# Tuning a minibinder against a SpoVT-AbrB domain protein

The target is a SpoVT-AbrB domain-containing protein from Candidatus Diapherotrites. Its binding site combines an exposed β-strand edge, a neighboring helix with a hydrophobic patch, and a rim of polar and charged residues.

Target sequence: MDSTNLKIDSKGRIMLPKSFRESLGIKTGENLCLELDKTNERLLLFPIEKTGRKLLITLKDVSGSLSKVARILADNHVDLIYTESRSVKRKKEAVWIVVADFSNADLNKIKKDLKKDKDIIKVSFEKMN

Starting design, a 71-residue minibinder: GRELTYVDVLEMAEKYSHDILGVSRSEIVNISILRFRGEVRDSNGEIVMGNVYDVILKAENREVELIIPAQ

All structures and binding effects described here are computed, and none has been measured.

In the starting model, binder residues 29 to 35 form a strand that pairs with target residues 81 to 87. The binder's first helix rests against the target helix around L66 to A74, and its second strand approaches target T39, N40 and R42. Mutations always refer to the binder, and each variant is compared with its parent, the best design so far.

## 1. I56S

Binder I56, on the second strand, rests against target N40. With serine in its place, the variant ranks lower and is dropped.

S56 only grazes target N40 and R42, and binder S32 loses its hydrogen bond to R42. Serine is probably too small to cover this part of the rim.

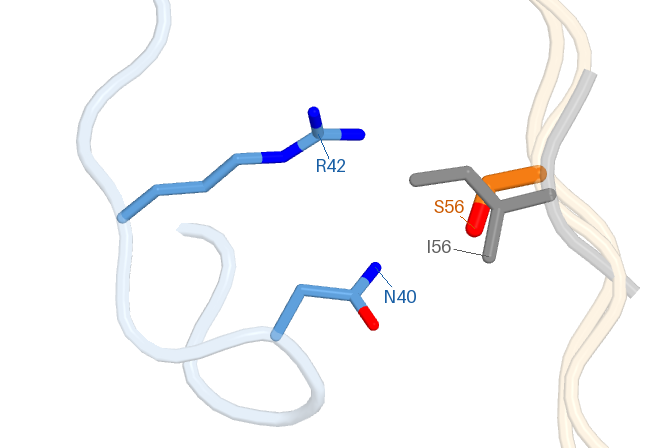
I56S beside target N40 and R42, with the old side chain in gray, the new one in orange and target residues in blue. These views use one predicted model apiece and draw its polar contacts as dashes; a bond that most other predictions lack is treated as absent in the text.

## 2. V7L

In the first helix, binder V7 contacts target A70 and R71. Leucine leaves predicted affinity about the same, so valine stays.

L7 touches target S67 and R71, while binder Y6 shifts its contacts from target A74 and V78 to I81 and T83. The exchanges appear to balance out.

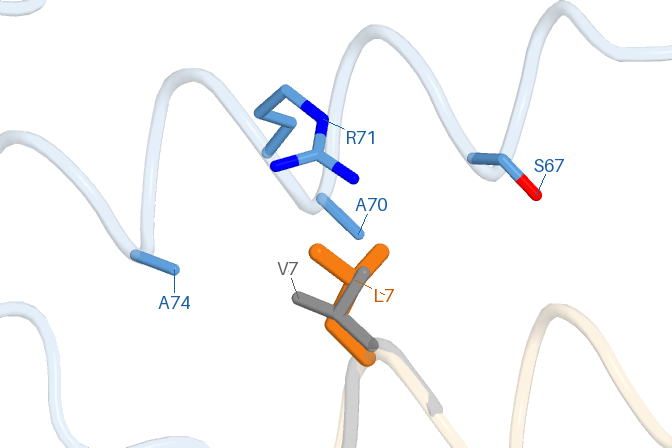
V7L with target S67, A70, R71 and A74.

## 3. N30S

Binder N30, on the pairing strand, touches target T39 and hydrogen bonds to E84 and the S85 backbone. Serine comes out ahead in the prediction, and N30S is carried forward.

S30 makes only light contact, but binder S32 now lies against target E84 and bonds to N40 instead of R42. A smaller residue may let the strand settle more comfortably, even at the cost of hydrogen bonds.

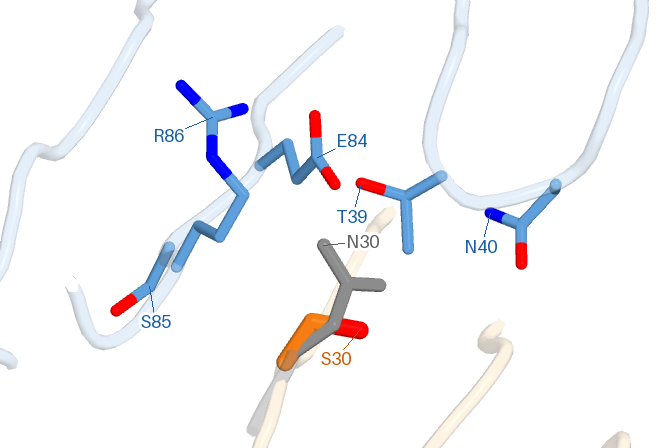
N30S among target T39, N40, E84, S85 and R86.

## 4. I28V and I33Q

Binder I28, in a loop, brushes target S87. On the pairing strand, binder I33 packs against target T83 and bonds to it backbone to backbone. Predicted affinity falls sharply with the two mutations, and the parent stays.

V28 still brushes S87, but Q33 loses the pairing with T83. The salt bridge from binder D54 to target R42 also disappears. Replacing a strand-favoring hydrophobic residue with polar glutamine is the likelier cause, although neither mutation is tested alone.

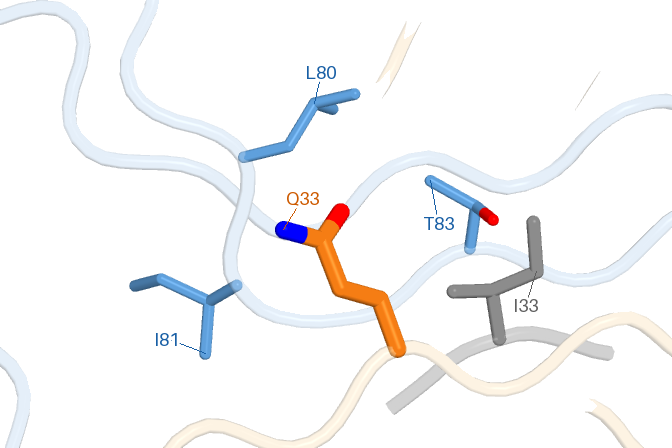
I33Q beside target L80, I81 and T83.

## 5. L10P and R35Y

Binder L10, in the helix, contacts target L66. Binder R35, on the pairing strand, forms a salt bridge with target D79 and hydrogen bonds to the L80 and I81 backbone. The double mutant ranks far lower and is discarded.

No reliable binding arrangement emerges. Proline can break a helix and tyrosine lacks arginine's charge, so either or both could be responsible.

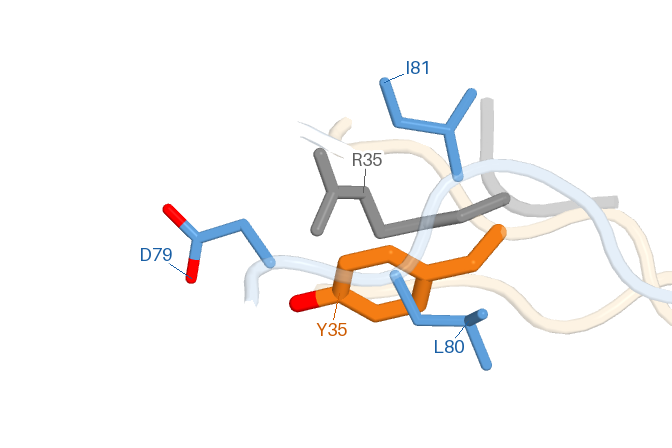
R35Y with target D79, L80 and I81.

## 6. D54G and I56Q

On the second strand, binder D54 pairs its charge with target R42, and binder I56 touches target N40. This variant comes out behind in the prediction, and neither mutation is kept.

G54 has no lasting contact, Q56 hardly reaches the target, and binder S32 and K58 lose their hydrogen bonds to N40. The missing salt bridge, glycine's flexibility and reduced packing at position 56 may all contribute.

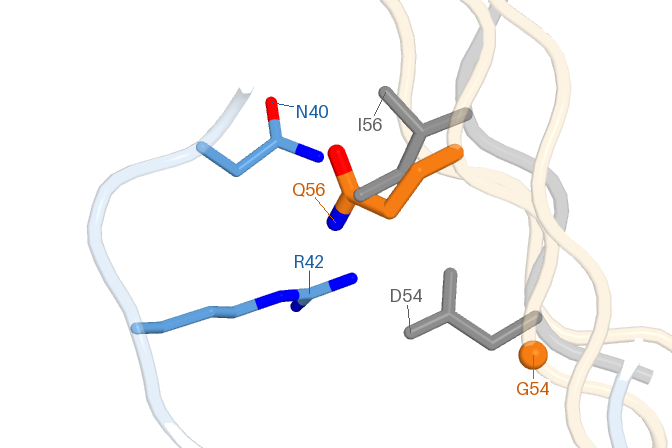
D54G and I56Q near target N40 and R42.

## 7. L34I

Binder L34, on the pairing strand, lies against the target's aromatic F46 and Y82. The isoleucine variant ranks level with the parent, which is retained.

I34 keeps both contacts and adds target L44, while binder Y6 shifts as in variant 2. This patch seems to accept either hydrophobic shape.

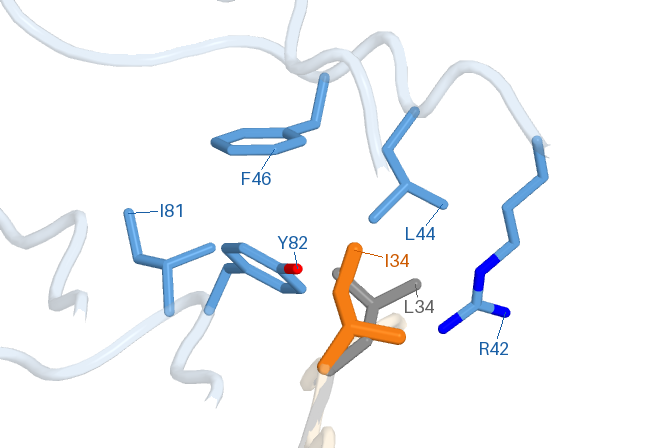
L34I among target R42, L44, F46, I81 and Y82.

## 8. R25Q

From a loop, binder R25 leans on target V62 and S63. Predicted affinity falls with glutamine, so arginine remains.

Q25 keeps only the S63 contact. Arginine's reach may matter, as may its charge, since it forms a salt bridge with target D61 in the starting model.

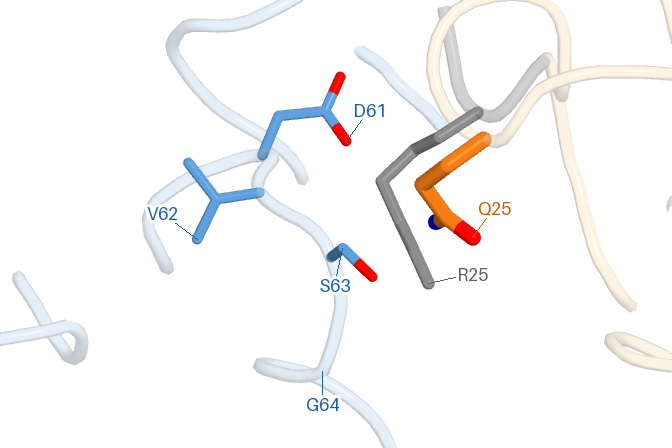
R25Q alongside target D61, V62, S63 and G64.

## 9. R25P and S30N

Binder R25 contacts target V62 and S63, while binder S30 lightly touches target T39 and E84 to R86. Proline at 25 with a return to asparagine at 30 ranks much lower, and the parent stands.

P25 touches only S63. N30 hydrogen bonds to target N40, E84 and the S85 backbone, and binder S32 switches back to target R42. Variants 3 and 8 suggest that both mutations carry a cost, which the added hydrogen bonds do not repay.

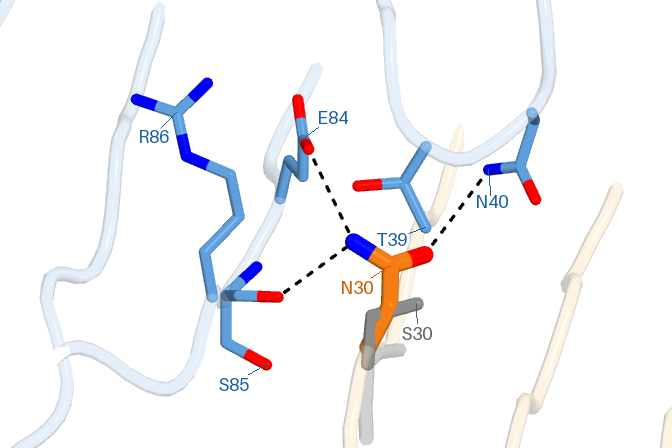
S30N among target T39, N40, E84, S85 and R86.

## 10. I31R

Binder I31, within the pairing strand, makes a backbone hydrogen bond with target S85. Arginine puts the variant far behind in the prediction, and it is dropped.

The complex can no longer be modelled with confidence, so contacts offer no explanation. One possibility is that a long, charged side chain fits poorly near the target's hydrophobic L66.

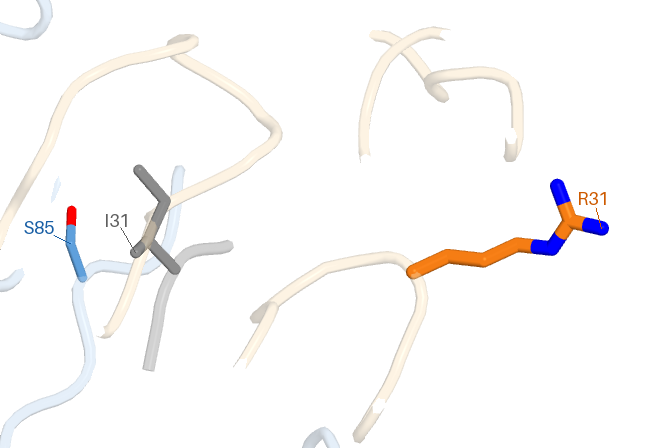
I31R laid onto the parent's pose, beside target S85.

## 11. L10I

In the helix, binder L10 touches target L66. Predicted affinity rises with isoleucine, and L10I joins N30S in the parent.

I10 contacts target L66, A70 and W96. Binder Y6 gains packing against target V78, and binder E14 bonds to the backbone of target G64, although binder S26 and S32 lose some contacts. Branching closer to the backbone probably fits this hydrophobic patch better.

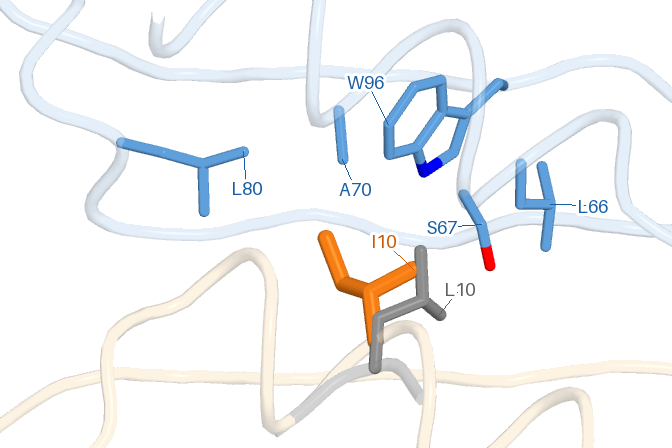
L10I with target L66, S67, A70, L80 and W96.

## 12. V29A and S32F

On the pairing strand, binder V29 shares a backbone hydrogen bond with target S87, and binder S32 now bonds to target R42. Mutating both makes predicted affinity fall steeply, so neither change is kept.

The prediction finds no dependable placement for the binder. Phenylalanine may crowd the polar rim and alanine may weaken the strand, but their effects cannot be separated.

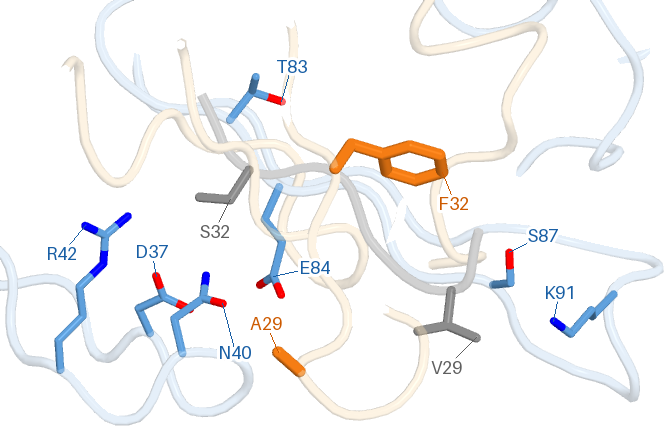
V29A and S32F laid onto the parent's pose, with target D37, N40, R42, T83, E84, S87 and K91.

## 13. E27N and R35L

Binder E27, in a loop, hydrogen bonds through its backbone to target K91, while binder R35 engages target D79, L80 and I81. The pair of mutations ranks far lower and is set aside.

N27 still bonds to K91. L35 keeps the backbone pairing with I81 but loses the D79 salt bridge and the L80 hydrogen bond, and the binder's helix sheds some contacts. Losing arginine plausibly contributes, though E27N may share the blame.

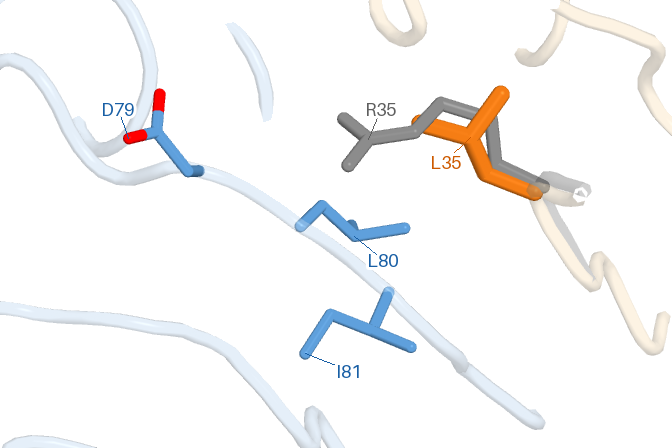
R35L beside target D79, L80 and I81.

## 14. R35Q

Here binder R35, the partner of target D79, L80 and I81, changes alone. Glutamine comes out behind in the prediction, and arginine stays.

Q35 preserves the hydrogen bonds to the L80 and I81 backbone but lacks the salt bridge. Although some contacts shift elsewhere, this suggests that a positive charge opposite D79 is valuable in itself.

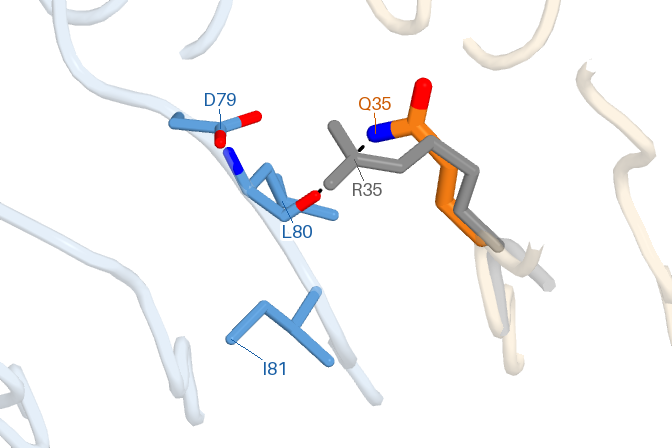
R35Q beside target D79, L80 and I81.

## 15. Y6F and A13L

In the helix, binder Y6 contacts target A74, V78 and L80, hydrogen bonding to the backbone of A74 and V78. Binder A13 has no consistent target contact. The variant ranks higher, and both mutations are carried forward.

F6 lies along target L80, I81, Y82 and T83, while L13 still makes no steady contact. Removing the hydroxyl may free the ring to pack against the target strand, and leucine may support the binder's own fold. Neither mutation can be credited alone.

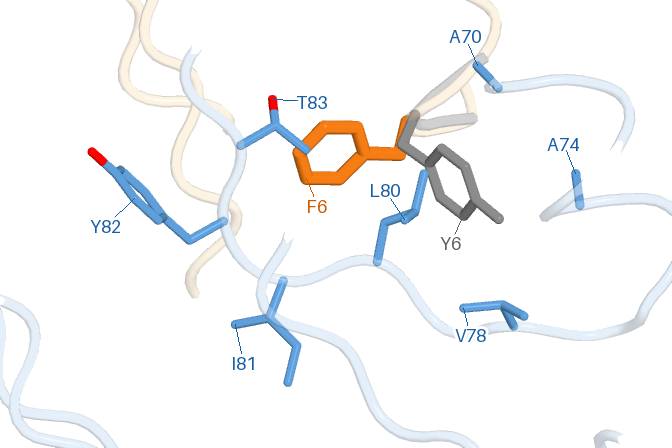
Y6F with target A70, A74, V78 and L80 through T83.

## 16. S30E

In the current parent, binder S30 rests against target R86. Predicted affinity falls with glutamate, so serine is retained.

E30 hydrogen bonds to target T39 and N40 but sits close to the acidic D37 and E84. Binder I10 and E14 also lose contacts. Charge repulsion is a likely cause, and the asparagine result suggests that size matters too.

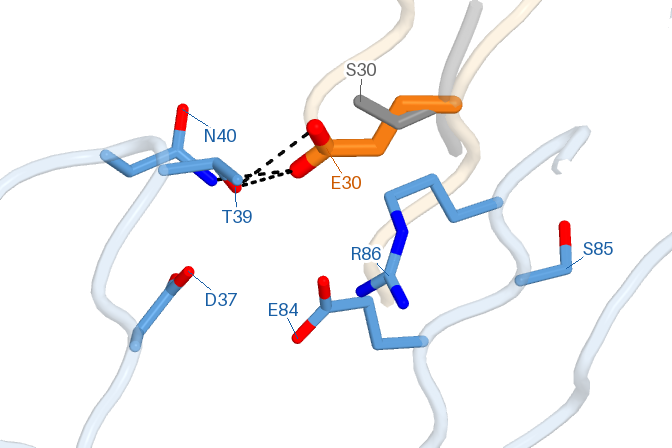
S30E among target D37, T39, N40, E84, S85 and R86.

## 17. I31M

Binder I31 pairs with the backbone of target S85. Methionine makes no clear difference to predicted affinity, and the parent is kept.

M31 maintains that pairing. Taken with I31R, this suggests that the position accepts a different hydrophobic shape more readily than a positive charge.

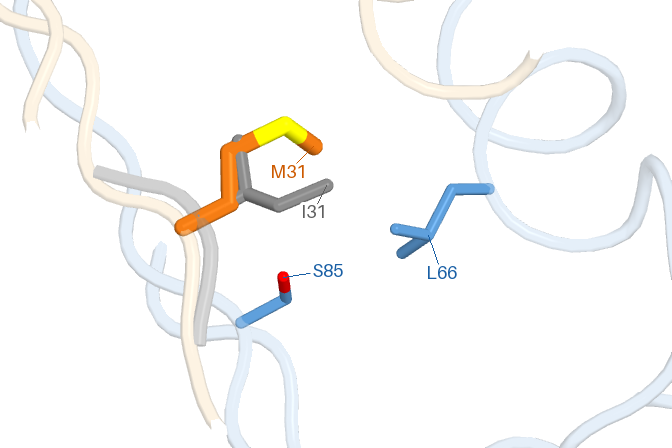
I31M near target L66 and S85.

## What the predictions favor

The best design is variant 15, which carries Y6F, L10I, A13L and N30S. It ranks far higher than the starting design, and its interface is predicted with confidence.

Final sequence: GRELTFVDVIEMLEKYSHDILGVSRSEIVSISILRFRGEVRDSNGEIVMGNVYDVILKAENREVELIIPAQ

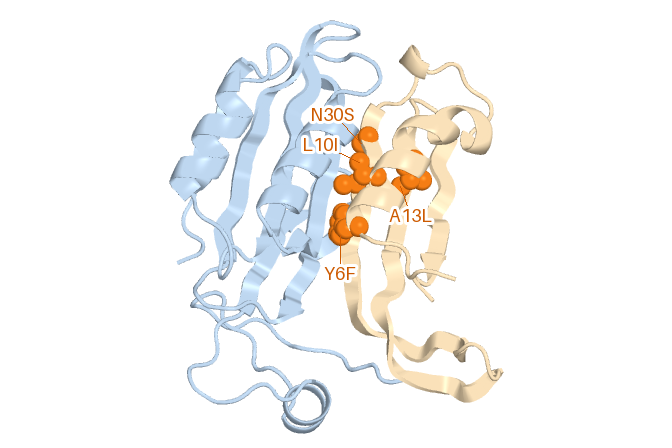
The final complex, with the target in pale blue, the binder in pale orange and side chains that differ from the start as orange spheres.

The predictions favor a binder strand whose V29, I31, I33 and R35 pair with the backbone of target S87, S85, T83 and I81. Along it, they favor a small serine at 30, hydrophobic residues at 31 and 34, and arginine at 35 opposite target D79. Binder V29, S32 and I33 also look worth preserving, though that evidence comes from double mutants.

On the binder's helix, the preferred face is hydrophobic: isoleucine at 10 against target L66, A70 and W96, valine or leucine at 7, and phenylalanine at 6, tested only with leucine at 13. Beside them in the final model, binder E11 forms a salt bridge with target R71, and binder E14 bonds to the backbone at the start of the target helix. At the rim, the predictions favor keeping binder R25, along with I56 against target N40 and probably D54 opposite target R42.

The changes to avoid, by these predictions, are arginine at binder position 31, asparagine or glutamate at 30, serine at 56, and loss of arginine at 25 or 35. Proline at 10, a bulky ring at 32 and glutamine at 33 are also suspect, since each appears in a double mutant that ranks far lower.